The target is the LamG-like jellyroll fold domain-containing protein from Adineta steineri.

Target sequence: MTFGIANQSFSIALWIKPMSLRGILVHIPNQSTGDGWCMPLLGFNSSGILITQSSSLMIAAPTFPLNVWTHIAQTFSIQNGLQLYINGSLYQTVTGTSMTPPYQSMHVSIASQQMGGSSCMWGPIESRSYVGAFDELNIYNRQITTAEIASISS

Starting minibinder, the first working design: RIRERLPIEKVTLTITPSKKGGNKPEYEVEVEVRASEELAKRLEAEDRILRVRVEVKEDGDELDVRVRLFTVREEEARR

In silico complex, binder last:
Amino acid sequence: MTFGIANQSFSIALWIKPMSLRGILVHIPNQSTGDGWCMPLLGFNSSGILITQSSSLMIAAPTFPLNVWTHIAQTFSIQNGLQLYINGSLYQTVTGTSMTPPYQSMHVSIASQQMGGSSCMWGPIESRSYVGAFDELNIYNRQITTAEIASISS
Amino acid sequence: RIRERLPIEKVTLTITPSKKGGNKPEYEVEVEVRASEELAKRLEAEDRILRVRVEVKEDGDELDVRVRLFTVREEEARR
């Protein structure tokens, strides 16, 4: 299984405790060093708004309190679109397709961005490291159900 | 039991399809974890070490990867 295959279903979930509303949380670089093409999936924009994205699909989350643990899950499938869950509850869905990534294995980097090349697809997400804590990382090659999200967010 | 949340600042996870032939797909999963300097100092002061548990469930084409980070006392880790 590789992340970033066009229209591949996926889910990524974790607890976060931001110390500031800045930086990238979930990042898919082409190389483990962070060089070359990359696409951040979850991170803050310059206004402190958490953005989840997949290619041209994006969801802007509500403002989170600092220094409070919040559960975030982002899921995608072509059938149901990109979905964002906050503390186990569905916040928003956006329908559409995911981009066609490089045909190779992908890396997933959490809470830090290595150096990205000129082809990195930042979208509105800031090119900075996340400042805060995270825990309980789960990664799936499928769009998990609301029951599964409730289980991992409890 | 109440699960404790750990303040971890960086994890890198690599998931690669296996190049081995056959009828069943295989995946290689590598995890690199870096504790913050603050976490490392706290663990040393409390005589604890950071441990990583990676759980991989495979059912046909479906793959669940769960990365769990936790601490144990050094004396317990030697068992």
């Amino acid at each position: 299984m590789t992340f970033g295959i066009a229209n591949q279903s996926f889910s990524i979930a974790l607890w976060i405790k931001p110390m500031s509303l800045r930086g990238i949380l979930v990042h898919i670089p082409n190389q483990s060093t962070g060089d070359g093409w990359c696409m951040p999936l979850l991170g803050f924009n310059s206004s402190g708004i958490l953005i989840t994205q997949s290619s041209s699909l994006m969801i802007a989350a509500p403002t989170f309190p600092l220094n409070v643990w919040t559960h975030i899950a982002q899921t995608f499938s072509i059938q149901n679109g990109l979905q964002l869950y906050i503390n186990g509850s569905l916040y928003q869905t956006v329908t559409g397709t995911s981009m066609t990534p490089p045909y190779q294995s992908m890396h997933v980097s959490i809470a830090s961005q290595q150096m990205g090349g000129s082809s990195c697809m930042w979208g509105p997400i800031e090119s900075r490291s996340y400042v805060g804590a995270f825990d309980e990382l789960n990664i799936y090659n499928r769009q998990i159900t609301t029951a599964e999200i409730a289980s991992i967010s409890s | 039991r109440i699960r404790e949340r750990l303040p971890i600042e960086k994890v890198t996870l690599t998931i690669t399809p296996s190049k081995k032939g056959g009828n069943k797909p295989e995946y290689e999963v590598e995890v690199e974890v870096r504790a913050s300097e603050e976490l490392a100092k706290r663990l040393e002061a409390e005589d604890r070490i950071l441990r990583v548990r990676v759980e991989v469930k495979e059912d046909g084409d479906e793959l669940d990867v769960r990365v769990r980070l936790f601490t144990v006392r050094e004396e317990e880790a030697r068992r």

Every structure, contact and outcome described here was computed, not measured, so each statement about binding is a prediction.

### Design 1: D61Y and R66E

This design combined D61Y, in the loop before the binder's fourth strand, with R66E, within that strand. It came out behind the working design in the prediction, and neither substitution was kept. In the working design, the backbone of Asp61 hydrogen-bonded to the target's Asn141, and Arg66 lay against the target's Asn138. With Tyr61 and Glu66, the model gave no reliable placement for either residue. R66E reverses a charge on a stretch of the target that includes the acidic Glu136, which may have hurt, but the pair was not tested apart.

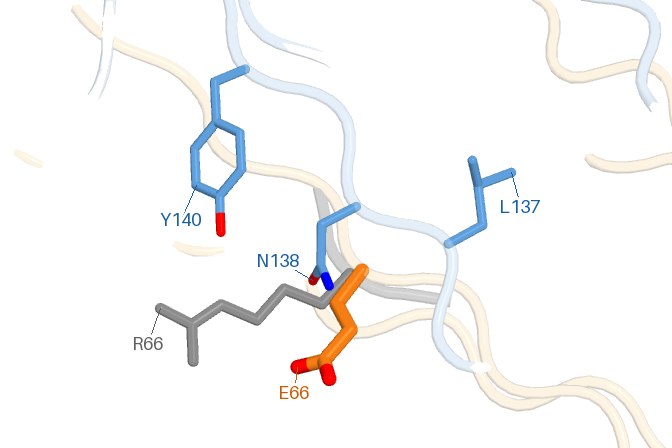
R66E, with the old side chain in gray, the new one in orange and the target's Leu137, Asn138 and Tyr140 in blue. Throughout, dashed lines are the polar contacts of just the one model drawn; the text follows the consensus of the predictions, so the two can differ.

### Design 2: I8M

I8M changed a loop residue just ahead of the binder's first strand. Predicted affinity held about level, and Ile8 stayed in the working design. Ile8 had rested against the target's Phe134, an aromatic side chain; Met8 made only a light touch there, while the binder's Arg1 moved against the target's Trp15. Both side chains are hydrophobic, which may be why the exchange cost so little.

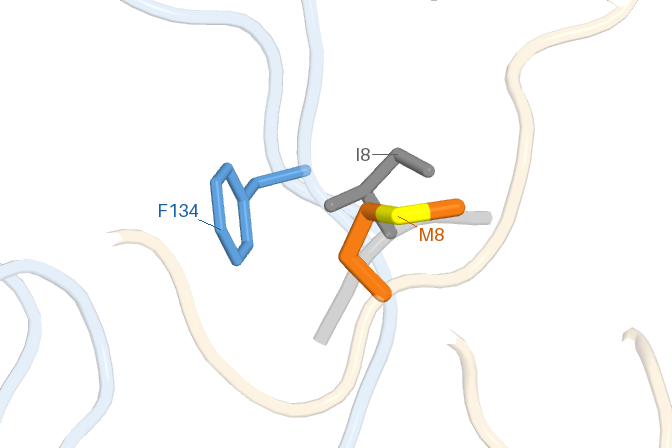
I8M beside the target's Phe134.

### Design 3: L6I, E9R, I15L and E62L

Here L6I in the leading loop, E9R and I15L in strand 1, and E62L at the start of strand 4 were made together. The design was inferior by the score and was set aside. Leu6, Glu9 and Ile15 had made only slight contacts with the target, but Glu62 had packed on the target's Arg142 and formed a salt bridge with it. Leucine has no charge with which to replace that bridge, a plausible part of the loss. None of the new residues could be placed with confidence, and the four effects cannot be separated.

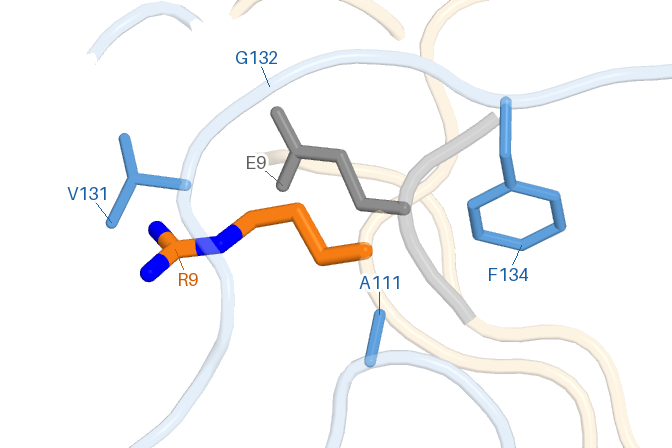
E9R, with the target's Ala111, Val131, Gly132 and Phe134.

### Design 4: E4D and R66E

E4D, in the leading loop, was joined to R66E in strand 4. Predicted affinity fell, and the working design stood unchanged. Glu4 had no steady partner on the target, whereas Arg66 packed on the target's Asn138. Neither new residue had a dependable position in the model. Since E4D kept the charge at a position with little contact, suspicion falls on R66E, which had also been present in the first design. That is an inference, as R66E was not tried alone.

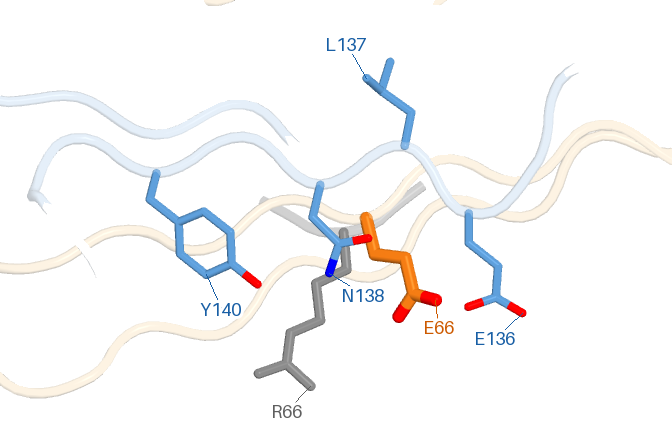
R66E, with the target's Glu136, Leu137, Asn138 and Tyr140.

### Design 5: R68Y

R68Y was a single substitution near the end of strand 4. It came out behind in the prediction, so Arg68 was retained. The arginine side chain had hydrogen-bonded both to the backbone of the target's Leu137 and to Asn138. No trustworthy contact was seen for Tyr68. Tyrosine is bulky and aromatic and lacks arginine's several hydrogen-bonding groups, so it probably could not take over both partners.

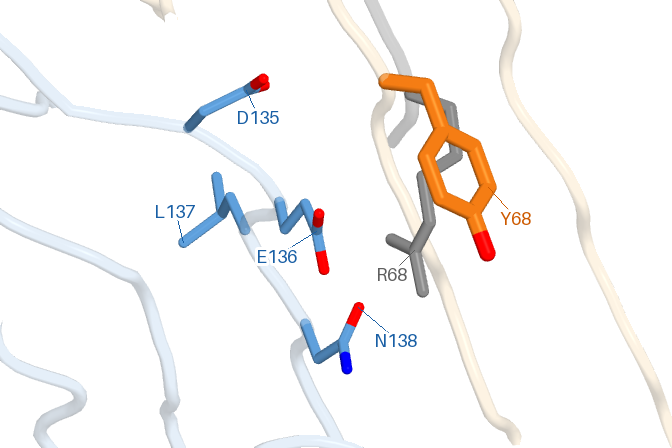
R68Y, with the target's Asp135, Glu136, Leu137 and Asn138.

### Design 6: E9V, I15Q, L63V and R68T

This design carried E9V and I15Q in strand 1, and L63V and R68T in strand 4. By the score it was inferior to the working design, and all four were dropped. Glu9 and Ile15 had only grazed the target. Leu63 had bonded through its backbone to the target's Asn141, and Arg68 had held Leu137 and Asn138 through its side chain. The model settled on no clear contacts for the replacements. Threonine is too short to reach as arginine does, which may have contributed, but the blame cannot be assigned within the group.

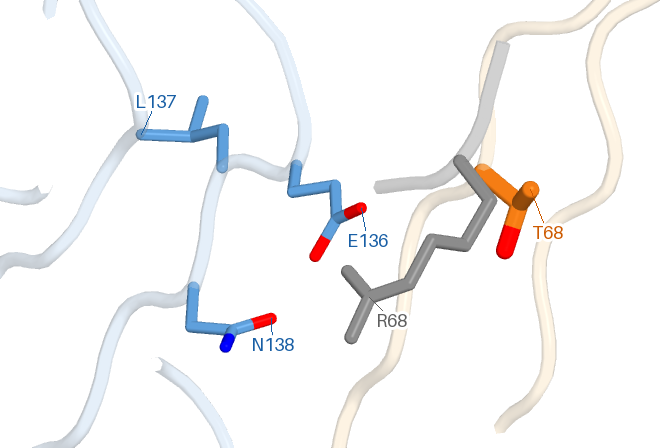
R68T, laid onto the earlier design's pose, with the target's Glu136, Leu137 and Asn138.

### Design 7: L13V and V65I

L13V in strand 1 was paired with V65I in strand 4. Predicted affinity rose, and both substitutions were carried forward into a new working design. The direct contacts hardly changed: residue 13 still paired backbone to backbone with the target's Val108 and packed on Ile139, and residue 65 still paired with Ile139. Elsewhere, the side chain of Arg1 gained a hydrogen bond to the backbone of the target's Ser154, while Asp64 came near the target's Glu148, a like charge. These contacts do not clearly explain the gain, nor show which substitution supplied it.

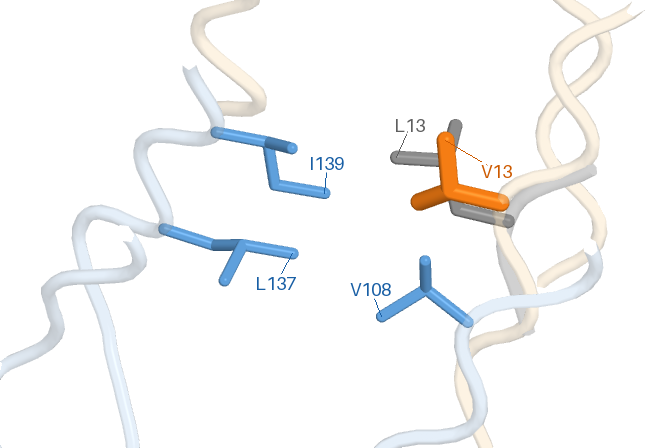
L13V, with the target's Val108, Leu137 and Ile139.

### Design 8: R3N and R5K

Two arginines in the leading loop were replaced, by R3N and R5K. The result was roughly even with the working design, and neither was adopted. Arg3 had formed a salt bridge with the target's Glu136; Asn3, being neutral, could not, and Arg1 lost its own bridge to the same residue. Position 5 had no steady contact as either arginine or lysine. Leu63 gained packing on the target's Met1, which may have offset some of the lost charge pairing.

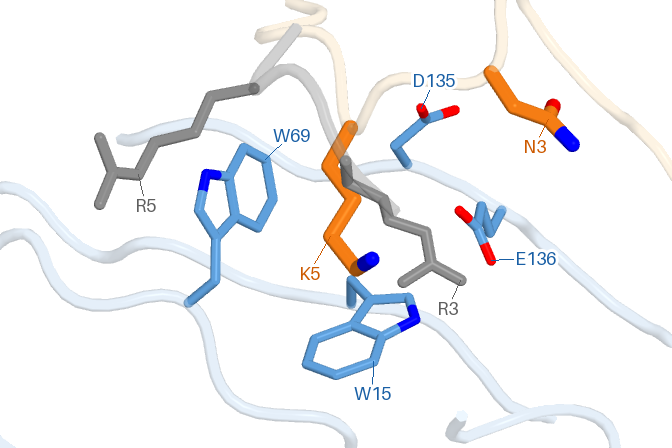
R3N and R5K, with the old binder laid onto the new pose, near the target's Trp15, Trp69, Asp135 and Glu136.

### Design 9: L63D and R66L

L63D and R66L both fell in strand 4. Predicted affinity dropped by a large margin, and the working design was kept. Leu63 had hydrogen-bonded through its backbone to the target's Asn141, and Arg66 had lightly touched Glu136, Leu137 and Asn138. Neither replacement could be located with confidence against the target. Leucine removes a positive charge beside the acidic Glu136, a likely contributor, though L63D put a new charge on the same strand and the two were not separated.

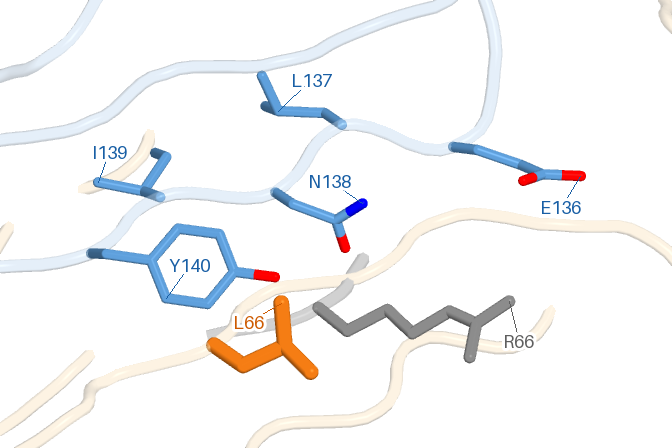
R66L, with the target's Glu136, Leu137, Asn138, Ile139 and Tyr140.

### Design 10: E4Q

E4Q was made alone in the leading loop. The prediction showed no real difference, and Glu4 remained for the time being. Glu4 had no steady contact with the target, and Gln4 only grazed the target's Trp69. With so little contact on either side of the change, a nearly flat result is unsurprising.

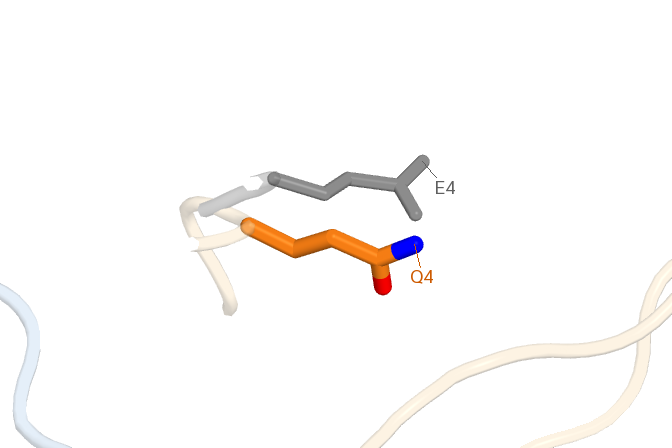
E4Q, with no target residue close enough to be drawn.

### Design 11: E4Q, P7V, K10Q and V11Q

E4Q returned alongside P7V in the loop and K10Q and V11Q in strand 1. Together they came out ahead in the prediction, and all four entered the working design. Val7 packed on the target's Gly132, where Pro7 had made no steady contact. Gln10 still lay on Ser112, and Gln11 kept both its backbone pairing with Ile110 and its packing on Ile110 and Phe134. Arg1 now packed on the target's Glu136, and the backbone of Leu69 bonded to Asp135. E4Q alone had made no real difference, so the gain probably came from the other substitutions or from the combination; the new hydrophobic contact of Val7 is one candidate.

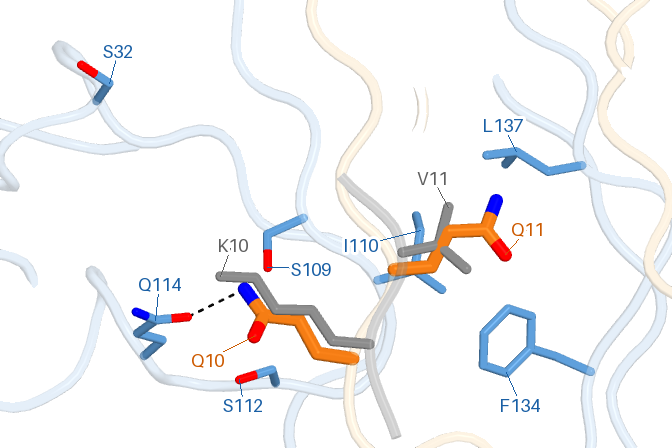
V11Q and K10Q, with the target's Ser32, Ser109, Ile110, Ser112, Gln114, Phe134 and Leu137.

### Design 12: R5D

R5D reversed the charge at a single position in the leading loop. It was superior by the score, by a wide margin, and Asp5 was carried forward. Arg5 had only skimmed the target's Lys17, Met19 and Ala133. Asp5 packed on Lys17 and formed a salt bridge with it, so a like charge had given way to an opposite one, the most probable reason for the gain. Gln10 also gained a hydrogen bond to the target's Ser109, and Leu69 packed on Asp135, although Arg1 lost its packing on Glu136.

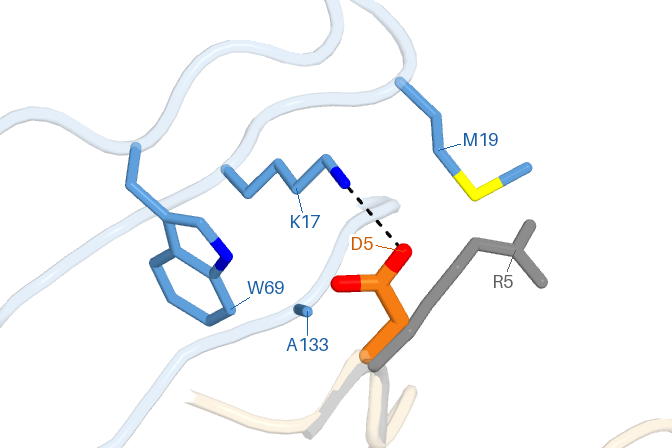
R5D, with the target's Lys17, Met19, Trp69 and Ala133.

### Design 13: E9K and P17R

E9K and P17R sat toward opposite ends of strand 1. Predicted affinity was practically unchanged, and neither was taken up. Glu9 had brushed the target's Ile110, Ala111 and Ser112; Lys9 formed a hydrogen bond to Ser112 through its backbone. Pro17 had packed on Gln104, while Arg17 packed on Phe3 instead. One modest set of contacts seems to have been exchanged for another.

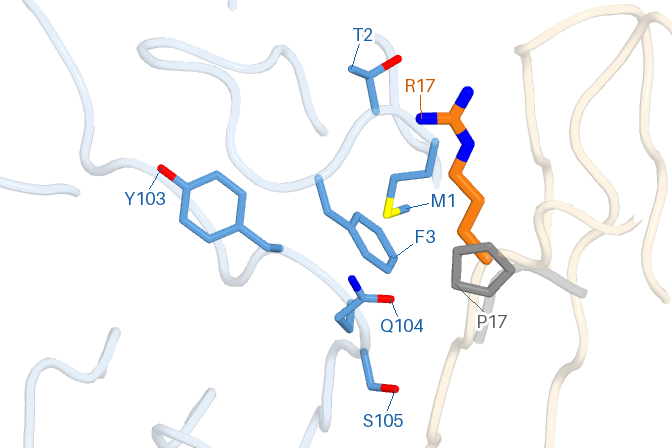
P17R, with the target's Met1, Thr2, Phe3, Tyr103, Gln104 and Ser105.

### Design 14: R66Q

R66Q was tested alone in strand 4. It came out far behind in the prediction, and Arg66 stayed. In the working design, Arg66 formed a salt bridge with the target's Glu136 and packed on Asn138. Glutamine is polar but uncharged, so it cannot form that bridge, and the model offered no reliable contact for it. Because nothing else was altered, this large predicted loss belongs to position 66 itself.

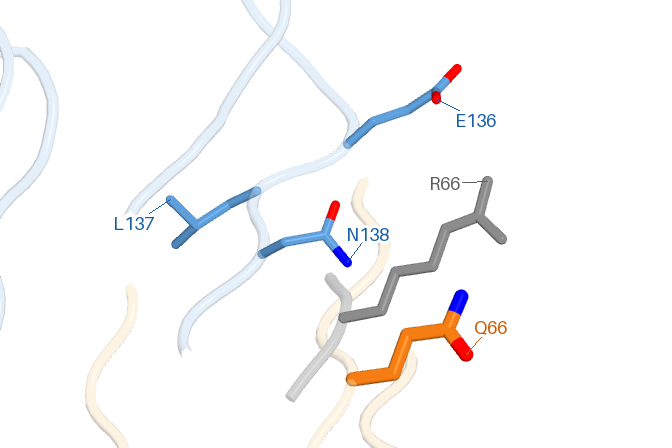
R66Q, laid onto the earlier design's pose, with the target's Glu136, Leu137 and Asn138.

### Design 15: D5E, I8V, Q10L and L63S

This design joined D5E and I8V in the loop with Q10L in strand 1 and L63S in strand 4. Predicted affinity fell sharply, and none was kept. Much survived: Glu5 held the salt bridge to the target's Lys17, Val8 still packed on Phe134, and Ser63 kept its backbone bonds to Asn141 while also touching Met1. Leu10 stayed on Ser112 but lost the hydrogen bond to Ser109, as its hydrocarbon side chain would suggest. Elsewhere, Val7 packed on the target's Ala133, Ile65 on Met1 and Arg68 on Glu136, but Arg66 left Asn138 and the backbone bonds of Val67 to Glu136 and Leu69 to Asp135 disappeared. The contacts do not reveal which substitution was responsible.

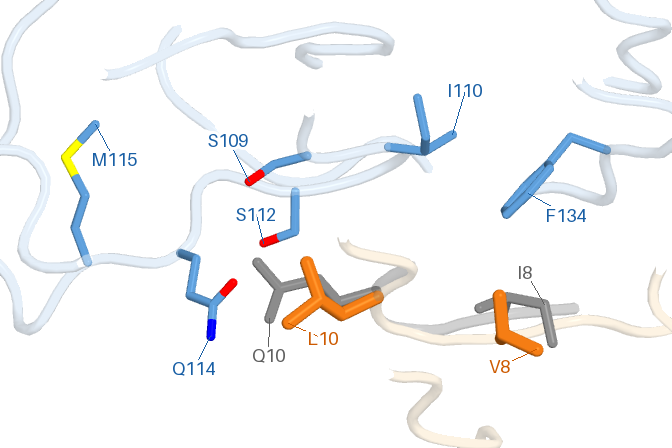
Q10L and I8V, with the target's Ser109, Ile110, Ser112, Gln114, Met115 and Phe134.

### Design 16: D5G, Q10R, Q11D and T12L

D5G in the loop was combined with Q10R, Q11D and T12L in strand 1. The design was far inferior by the score, and the working design was retained. Gly5, with no side chain to carry a charge, lost the salt bridge to the target's Lys17 and only skimmed Trp69 and Ala133; this is a probable part of the loss. Arg10 kept its packing on Ser112 but not the hydrogen bond to Ser109. Asp11 preserved the contacts of Gln11, and Leu12 packed on Ser109. The whole binder also shifted on the target, with Arg66, Val67 and Leu69 losing contacts with Asn138, Glu136 and Asp135 respectively. The separate effects remain unknown.

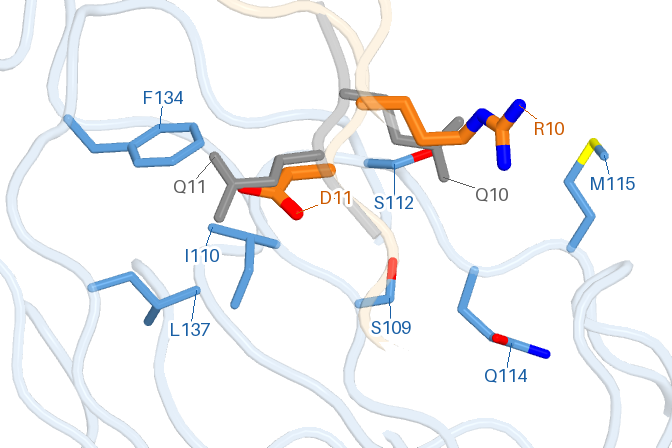
Q10R and Q11D, with the target's Ser109, Ile110, Ser112, Gln114, Met115, Phe134 and Leu137.

### Design 17: L69N

L69N changed one residue at the end of strand 4. The prediction placed it about level with the working design, which kept Leu69. Leu69 had packed on the target's Asp135 and bonded to it through its backbone. Asn69 kept the backbone bond and added a side-chain hydrogen bond to the same residue. The polar contact probably made up for the lost packing without adding much.

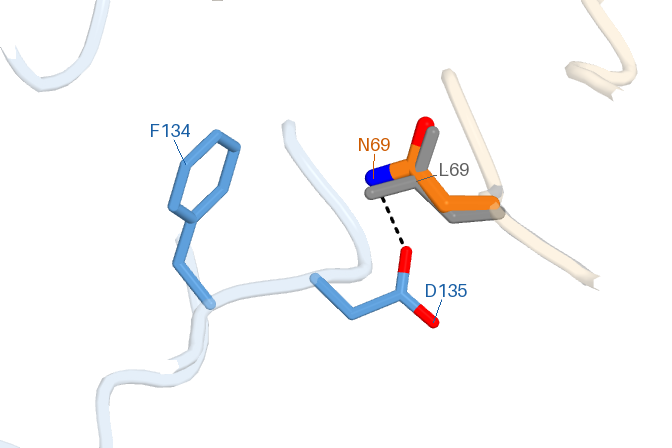
L69N, with the target's Phe134 and Asp135.

### Design 18: L6F and L69K

L6F in the leading loop was paired with L69K at the end of strand 4. The pair came out behind in the prediction and was not adopted. Phe6 made the same slight contacts with the target's Gly132, Ala133 and Phe134 as Leu6 had. Lys69 looked favorable on paper: it kept the backbone bond to Asp135, added a salt bridge to it, and reached the backbone of Phe134 with its side chain. Arg68 also packed on Glu136, but Val7 lost its contact with Gly132. The contacts leave the decline largely unexplained.

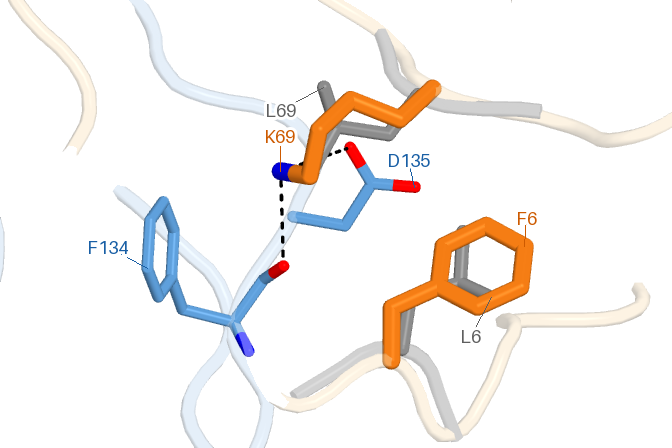
L69K and L6F, with the target's Phe134 and Asp135.

### Design 19: T16I and R66H

T16I, late in strand 1, accompanied R66H in strand 4. Predicted affinity stayed much the same, and the working design was not replaced. Ile16 grazed the target's Ser105 just as Thr16 had. His66 gave up the salt bridge to Glu136 but packed on Asn138 and hydrogen-bonded to it. That retained hold may explain why the change was tolerated, although the two substitutions were not separated.

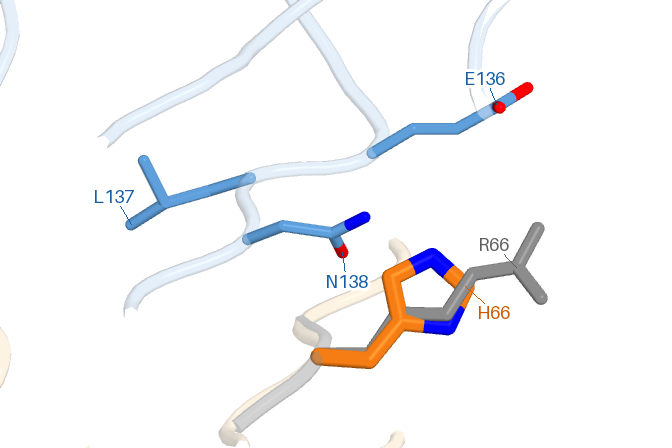
R66H, with the target's Glu136, Leu137 and Asn138.

### The best design

The best design overall was the one completed by R5D, carrying E4Q, R5D, P7V, K10Q, V11Q, L13V and V65I. It was predicted to bind far better than the starting design.

Final design: RIRQDLVIEQQTVTITPSKKGGNKPEYEVEVEVRASEELAKRLEAEDRILRVRVEVKEDGDELDIRVRLFTVREEEARR

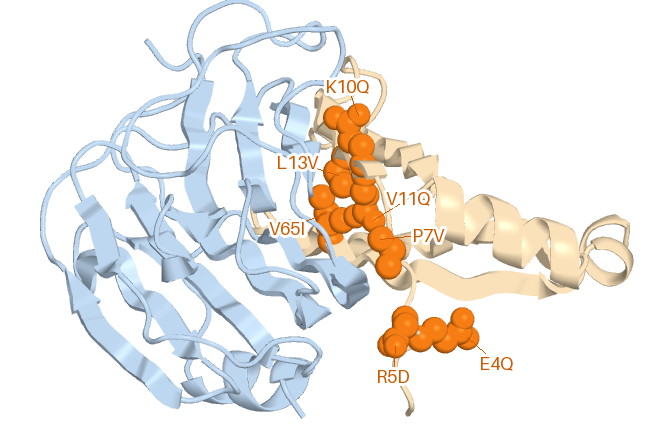
The whole final complex, with the target in pale blue, the binder in pale orange and the side chains that differ from the start as orange spheres.

### What this target wants from a binder

The predictions favor two binder strands that pair with the target through their backbones: strand 1, around positions 11 to 15, alongside Met106 to Ile110, and strand 4, around positions 63 to 69, alongside Asp135 to Asn141.

On this frame, charge matters most clearly at two binder positions. Position 5 wants an acidic side chain facing the target's Lys17: aspartate brought a large predicted gain by itself, while glutamate kept the bridge but was tried only within a losing group. Position 66 favors arginine, near Glu136 and Asn138. Glutamine alone was predicted to be much worse, and glutamate and leucine appeared only in losing combinations; histidine was tolerated alongside T16I. At position 68, arginine was preferred to tyrosine. Glu62 and Asp64 pair with the target's Arg142, so acidic residues look sensible there, though Glu62 was replaced only within a losing group and Asp64 was never varied.

Hydrophobic side chains suit position 8, against Phe134, and valine at position 7 fits beside Gly132, although its own share of the gain is unknown. Glutamine at position 10 can reach Ser109 and Ser112; leucine and arginine there lost the bond to Ser109, each in a losing group. Positions 4 and 69 have more freedom, since E4Q and L69N each changed little alone.

What the predictions advise against is removing the positive charge at position 66 or placing a positive charge opposite Lys17. They also warn that local contacts can look sound, or even improved, in a design that is predicted to bind less well.